# Fitting a nanobody to a bacterial STAS domain-containing protein

A glutamate sits on a helix among leucines, an isoleucine and a threonine, a negative charge in rather oily company. This is the site we study on our target, a bacterial STAS domain-containing protein.

Target sequence: MKVYIFGNGNIKFSEFEVLYLKPLQELVFNKGVEFIVCDFRGVDTLIMEYLKSETPNVTVLHIGEQPRYIPDRYRTKVSQWKVIGSFEDDEARDRYAIENCTHFIAKDFNSSPKRKSGTQKNIELCLTLGKEQIE

Starting binder, a nanobody (VHH): QVQLQESGGGLVQAGGSLRLSCAASGSFGSFTSMGWYRQAPGKQRELVAAITSSGTPTYANSVKGRFTISRDNAANTVYLQMNSLKPEDTAVYYCNVVERLGGGIYKRYWGQGTQVTVSS

Folding the sequences together gives this model.
């Protein structure tokens, strides 16, 4: 089970707690579950801060030479995390995450009738490629 | 409720062609994706091709260049043109659609499957 976790960069903590932490609480105890996250602000940062002491089974994806954010390694499991960079652009990084997951956790608050957010586009691609949404 | 009607399966010689169709009917909003999966005996079901509401296709590597997916949004129908068929393409082919229900909720529907058999 490989869970891709993503969402908005401007998420409120109350939204994060209800929509992300609740479904994660049982998954982090399952040693067979791997997590895929990116390196942006908001959901990405908040998820990494939650997981840093919970599981070594995390892959962090980024563009460029190093992640924009990764948690402190001191007294955490972050030293055991995988880090994959060198993607050409945001789309290539996100497609890698989506193609390599089996399940995803994501909610989008930033789309309107006139514009889809990157989170909404990635939710729809996950569903199109047959990935299972965890609620 | 969504009902899916698949057609176009059958027996064909290697190198031949088939066209699968799947029409959605019933009570539903819009489909964010439509696609085809297949399952050969003793194997796990796998994605063959899918297409978004905007017309963006995705293909499994094993069918890329031989299969073409398309959709008719007005008819709520998805098609799979299968050219240069190989014995390895033999499987039950399942139509799949994903309905956007609103409020961040999606529902996935499956067809009953149509047999494709490619003889050598």
């Amino acid at each position: 089970m490989k869970v891709y976790i993503f969402g908005n960069g401007n998420i409120k903590f109350s939204e994060f707690e209800v929509l992300y932490l609740k479904p994660l609480q049982e998954l982090v105890f399952n040693k067979g579950v791997e997590f895929i996250v990116c390196d942006f602000r908001g959901v990405d940062t908040l998820i990494m801060e939650y997981l840093k002491s919970e599981t070594p089974n995390v892959t962090v994806l980024h563009i460029g030479e190093q992640p924009r954010y990764i948690p402190d390694r001191y007294r955490t499991k972050v030293s055991q995390w995988k880090v994959i960079g060198s993607f050409e652009d945001d789309e290539a990084r996100d497609r890698y995450a989506i193609e390599n997951c089996t399940h995803f956790i994501a909610k989008d608050f930033n789309s309107s009738p006139k514009r889809k957010s990157g989170t909404q586009k990635n939710i729809e691609l996950c569903l199109t490629l047959g990935k299972e949404q965890i609620e | 409720q969504v009902q899916l009607q698949e057609s176009g399966g059958g027996l064909v010689q290697a190198g031949g062609s088939l066209r699968l169709s799947c029409a959605a009917s019933g009570s539903f909003g819009s489909f964010t994706s439509m696609g085809w999966y297949r399952q050969a005996p003793g194997k796990q079901r796998e994605l063959v091709a899918a297409i978004t509401s905007s017309g963006t296709p995705t293909y499994a590597n094993s069918v890329k260049g031989r299969f073409t997916i398309s959709r008719d949004n007005a008819a709520n129908t998805v098609y799979l043109q299968m050219n240069s068929l190989k014995p390895e393409d033999t499987a039950v082919y399942y139509c799949n659609v994903v309905e956007r229900l609103g409020g961040g909720i999606y529902k996935r529907y499956w067809g009953q499957g149509t047999q494709v058999t490619v003889s050598s």

Every structure and binding effect here comes from computation, and none from measurement. Numbering is sequential along each chain. All swaps are made in the binder, and each mutant is built from and compared with the incumbent, the best design so far.

## 1. A50L

Problem: A50, in CDR2, rests against target T128. Does A50L reduce the binder's affinity?

Solution: Yes, predicted affinity falls sharply, and the mutant finds no reliable placement. There is probably too little room for leucine, so alanine stays.

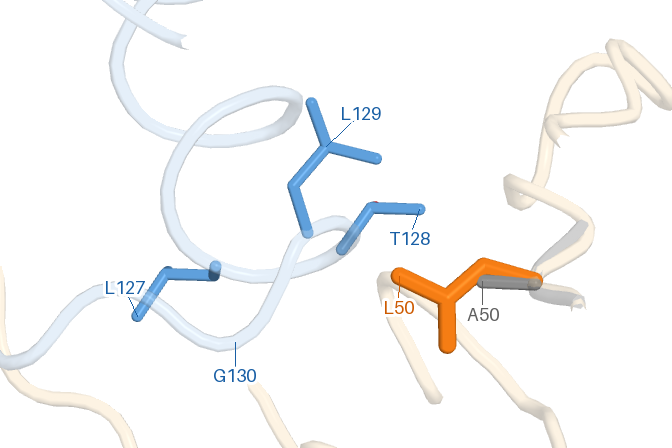
A50L laid onto the incumbent's pose near target T128 and L129, with the old side chain gray, the new one orange and target residues blue. Here and below, any dashes link polar atoms that lie close in one sampled model; only those that persist from model to model count as bonds in the text.

## 2. R108L

Problem: R108, in CDR3, hydrogen-bonds to the backbone of target L127. What is the expected effect of R108L?

Solution: It is expected to diminish binding greatly, and no convincing complex emerges. Leucine's side chain cannot donate a hydrogen bond, which likely costs the loop an anchor.

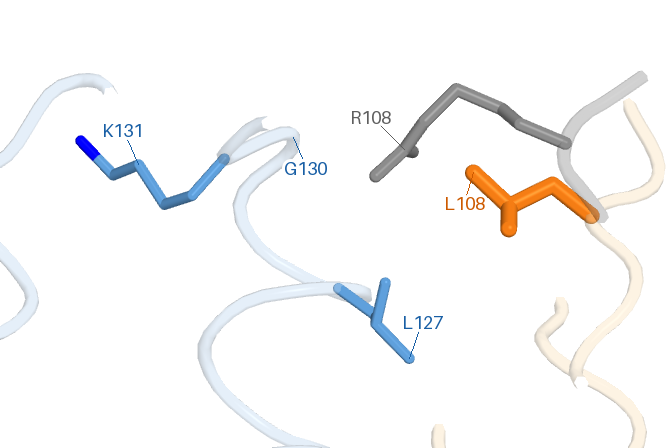
R108L beside target L127, G130 and K131.

## 3. R100K

Problem: R100, in CDR3, only grazes target Q120 and E124. Does R100K reduce binding?

Solution: No, predicted binding holds. Lysine brushes Q120 and keeps the positive charge, so it presumably changes little at this loose contact. With no gain, we keep arginine.

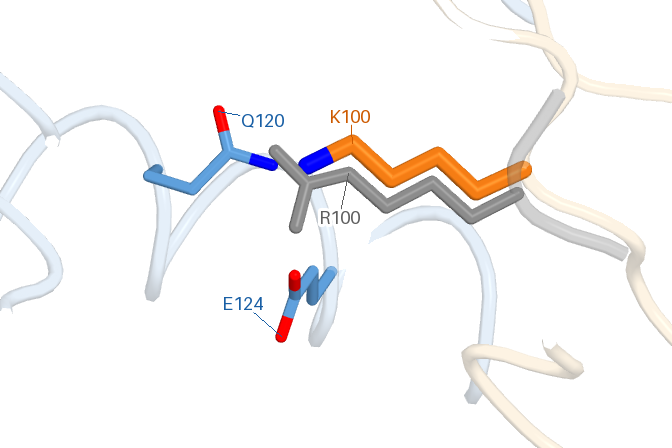
R100K beside target Q120 and E124.

## 4. G104S/Y106H

Problem: In CDR3, G104 skims target K107, Q133 and E135, while Y106 hydrogen-bonds to target Q120 and lies against I123 and L127. Is G104S/Y106H bad news?

Solution: Yes, modelled binding suffers, and the pose becomes uncertain. Histidine may cover the hydrophobic pair less well, or serine may constrain the loop; we cannot separate the two.

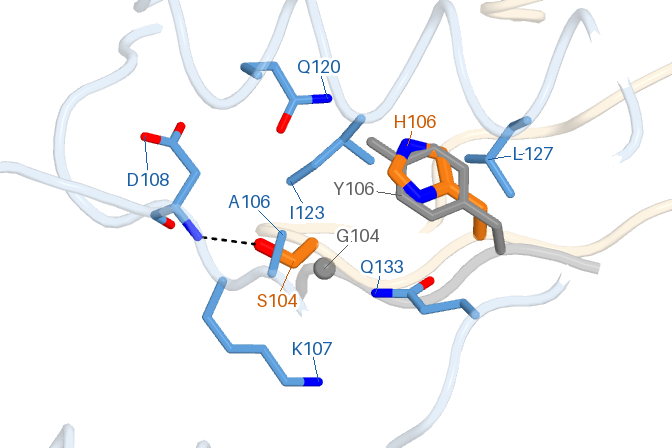
G104S/Y106H near target K107, Q120, I123 and L127.

## 5. S33R

Problem: S33, in CDR1, sits against target T128. Is S33R predicted to strengthen or weaken binding?

Solution: It is predicted to weaken it severely, leaving no dependable pose. A long, charged arginine probably cannot fit where serine does.

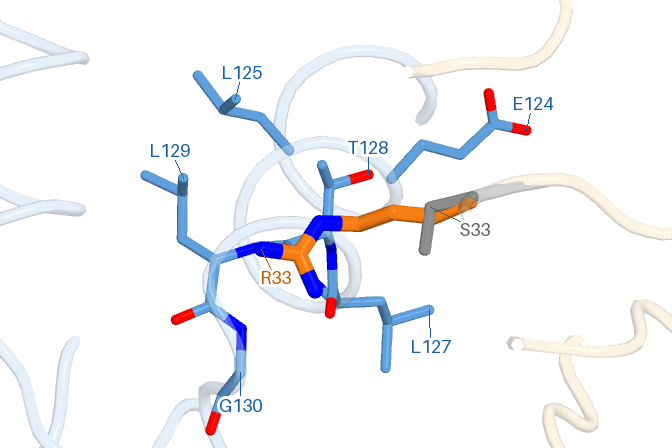
S33R laid onto the incumbent's pose near target E124, L127 and T128.

## 6. R108V

Problem: Binder R108 reaches the backbone of target L127. Does R108V reduce affinity?

Solution: Yes, computed affinity decreases, and the binder's placement is unclear. Valine, like leucine, offers no side-chain donor, which again points to the lost hydrogen bond.

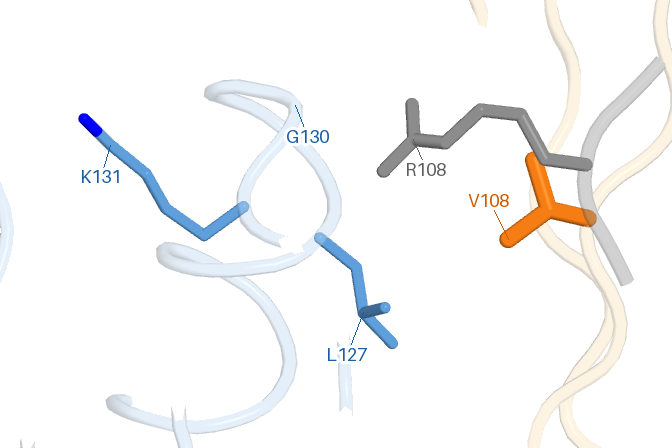
R108V beside target L127, G130 and K131.

## 7. T32V

Problem: T32, in CDR1, touches target E124 and hydrogen-bonds to it. What should we expect from T32V?

Solution: It is expected to enhance binding, and the mutant becomes the incumbent. Valine, similar in shape to threonine, keeps the contact without the bond. Perhaps that bond does not repay the cost of stripping water from the hydroxyl.

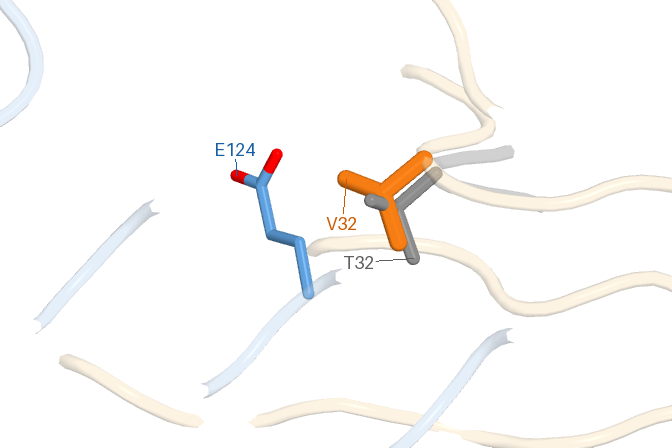
T32V beside target E124.

## 8. T58P/Y106S

Problem: T58, in CDR2, touches target L129, and binder Y106 meets target Q120, I123 and L127. Does T58P/Y106S reduce binding?

Solution: Yes, predicted binding drops steeply, with no trustworthy pose. Proline may distort the backbone and serine gives up the aromatic ring; either or both could be responsible.

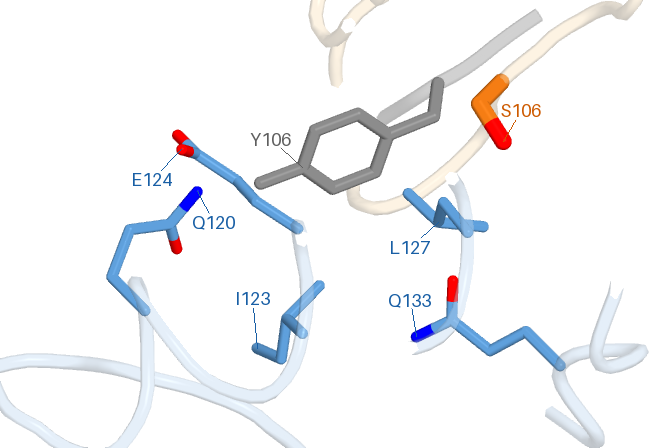
The Y106S swap near target Q120, I123 and L127.

## 9. R100W

Problem: In the incumbent, R100 now forms a salt bridge with target E124. Is R100W bad news?

Solution: Yes, computed binding suffers. Tryptophan makes only glancing contact with target Q120, apparently giving up the charge pairing without finding a surface for its ring.

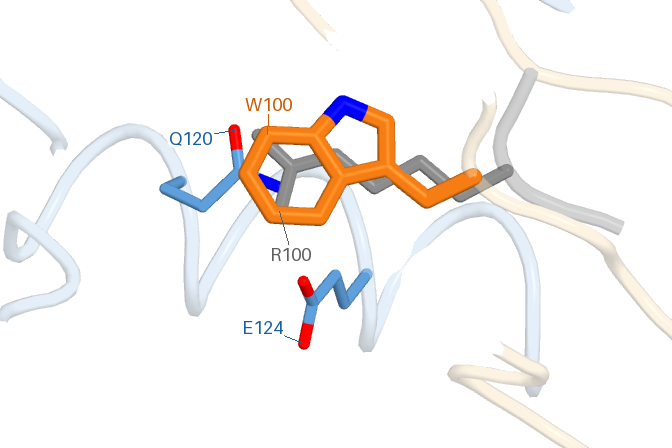
R100W beside target Q120 and E124.

## 10. T58Y

Problem: Binder T58 leans on target L129. Is T58Y predicted to strengthen or weaken binding?

Solution: It is predicted to strengthen it greatly, and we carry it forward. Tyrosine reaches target R95, L125, T128 and L129, while binder Y106 gains a hydrogen bond to target E124. A flat ring plausibly suits this leucine-rich patch better than threonine does.

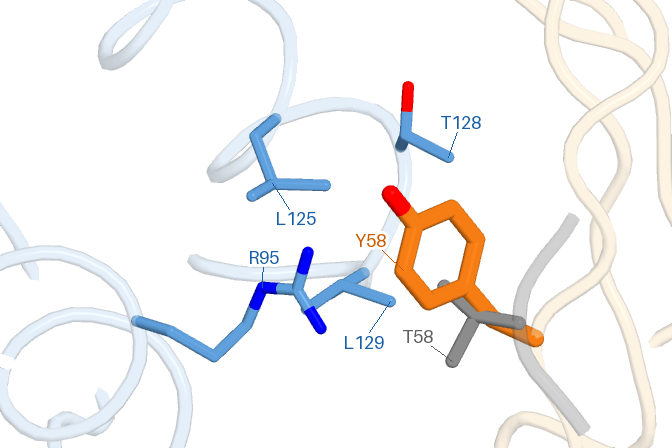
T58Y among target R95, L125, T128 and L129.

## 11. Y58H

Problem: Binder Y58 spans target R95, L125, T128 and L129. Does Y58H reduce affinity?

Solution: No, predicted affinity seems steady, although histidine retains only L129. An aromatic ring against that leucine may therefore matter more than tyrosine's wider reach. The incumbent keeps Y58.

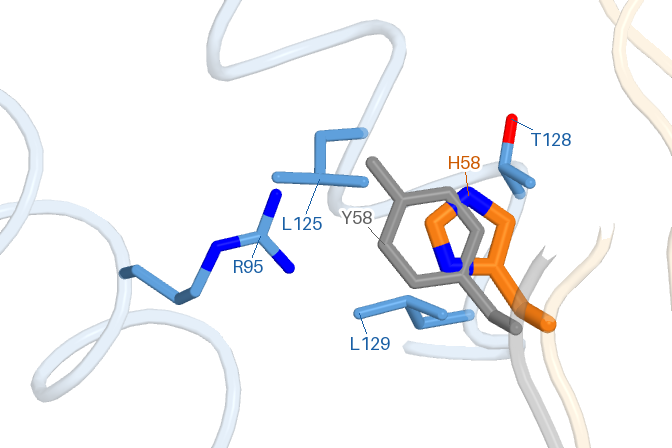
Y58H among target R95, L125, T128 and L129.

## 12. S33K/Y106D

Problem: Binder S33 now hydrogen-bonds to target T128 as well as touching it. Binder Y106 covers target I123, E124 and L127 and bonds to E124. What is the expected effect of S33K/Y106D?

Solution: It is expected to diminish binding drastically, and no credible pose remains. Lysine may crowd T128 and aspartate may repel E124, but neither swap is tested alone.

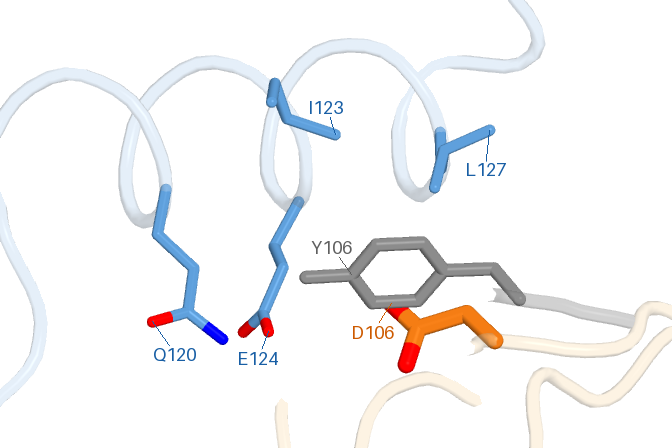
The Y106D swap laid onto the incumbent's pose near target I123, E124 and L127.

## 13. V98I

Problem: V98, in CDR3, contacts target L127. Does V98I reduce binding?

Solution: No, modelled binding holds. Isoleucine still meets L127, while binder Y58 loses touch with target T128. The extra carbon seems tolerated without benefit, so valine stays.

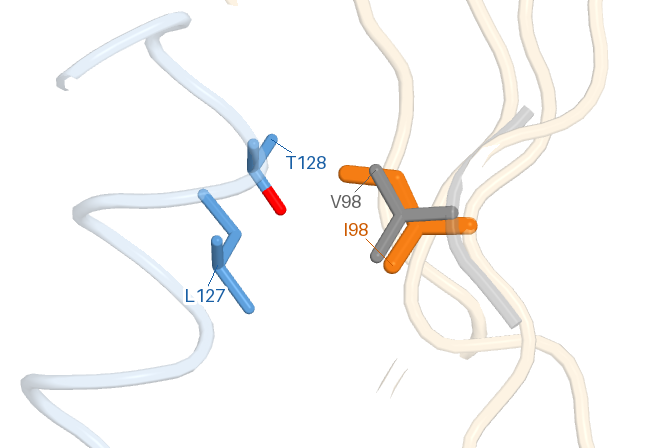
V98I beside target L127 and T128.

## 14. V32E

Problem: Binder V32 rests on target E124. Is V32E bad news?

Solution: Yes, predicted binding suffers badly. The new glutamate lies against E124, and binder Y106 loses contact with target I123. Repulsion between the neighbouring negative charges is the likely cause.

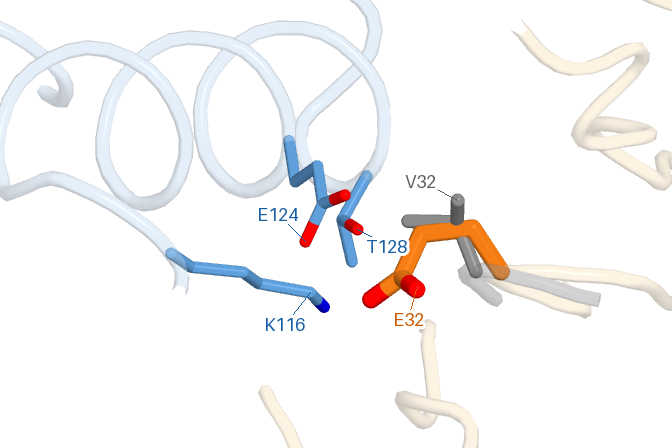
V32E near target K116, E124 and T128.

## 15. S33L

Problem: Binder S33 touches and hydrogen-bonds to target T128. Is S33L predicted to strengthen or weaken binding?

Solution: It is predicted to weaken it greatly. Leucine meets target L127 and T128, but the interface shifts. The backbones of binder G104 and Y106 bond to target Q133, and binder I105 meets target E135. Meanwhile, target E124 loses binder V32 and the R100 salt bridge, and target L129 loses binder L47. Since uncharged leucine fares as poorly as arginine, bulk is probably the trouble.

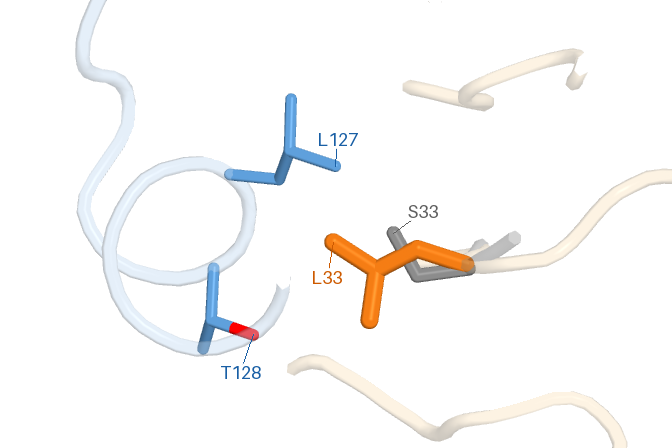
S33L near target L127 and T128, with the incumbent laid onto the mutant's pose.

## 16. F31I/G104N

Problem: Neither F31, in CDR1, nor G104 keeps a consistent target contact in the incumbent. Does F31I/G104N reduce affinity?

Solution: No, computed affinity increases, and both swaps are kept. Binder N104 lies against target K107 and hydrogen-bonds to the backbone of target D108, while binder I31 makes no lasting contact. Asparagine's amide offers a plausible explanation, though the pair shares the credit. Binder R100 loses its salt bridge to target E124, so that bridge appears dispensable here.

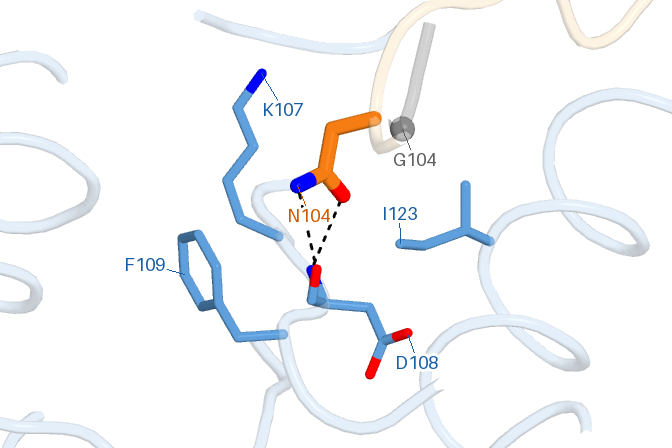
The G104N swap near target K107, D108 and F109.

## 17. G103Q

Problem: G103, in CDR3, has no regular partner on the target. What is the expected effect of G103Q?

Solution: It is expected to enhance binding, giving a new incumbent. Glutamine reaches target F109, probably adding contact surface that glycine cannot supply.

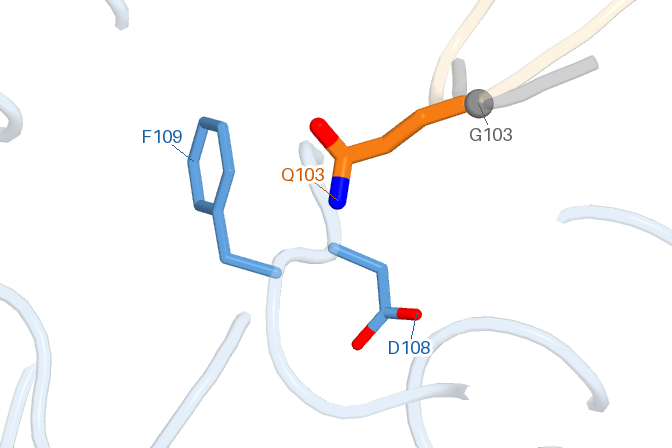
G103Q beside target D108 and F109.

## 18. Y106N

Problem: Binder Y106 lies across target I123, E124 and L127 and hydrogen-bonds to E124. Does Y106N reduce binding?

Solution: Yes, predicted binding falls. Asparagine keeps only the L127 contact and seems too short to cover the patch, so tyrosine stays.

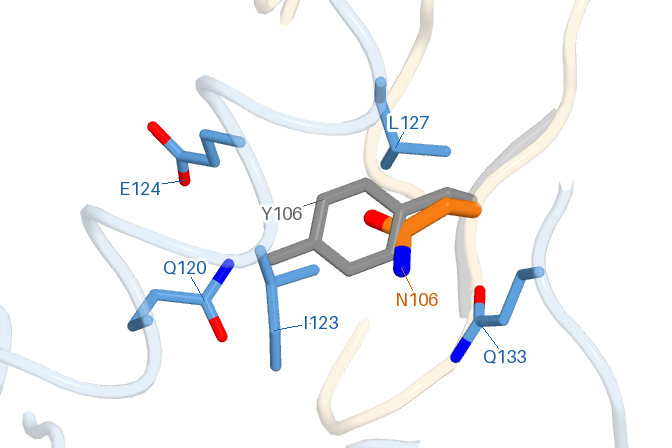
Y106N near target I123, E124 and L127.

## What this target wants

The best design carries F31I/T32V/T58Y/G103Q/G104N. It is predicted to bind far better than the starting nanobody, and its interface is modelled with confidence.

Final sequence: QVQLQESGGGLVQAGGSLRLSCAASGSFGSIVSMGWYRQAPGKQRELVAAITSSGTPYYANSVKGRFTISRDNAANTVYLQMNSLKPEDTAVYYCNVVERLGQNIYKRYWGQGTQVTVSS

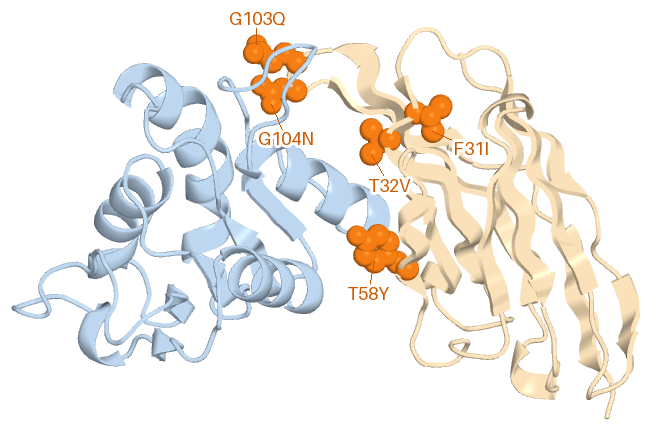
The whole final complex, with the target pale blue, the binder pale orange and side chains that differ from the start as orange spheres.

Along the target helix, the predictions favor two aromatic side chains. Binder Y106 covers target I123, E124 and L127 and bonds to E124, while tyrosine or histidine at binder position 58 meets target L129. They also favor binder R108, which in the final model hydrogen-bonds to the backbones of target L127 and K131. Valine or isoleucine serves at binder position 98 against L127, and framework Y37 and L47 touch target G130 and L129, respectively.

Opposite target T128, the predictions favor small residues, binder S33 and A50. Beside target E124 they favor neutral V32 on the binder, with arginine or perhaps lysine at position 100. At the target loop from K107 to F109 they favor the amides of binder Q103 and N104, the latter tested only alongside F31I.

On the binder, the predictions argue against bulk at 33 or 50, negative charge at 32, tryptophan at 100, aliphatic replacements for R108 and smaller side chains in place of Y106.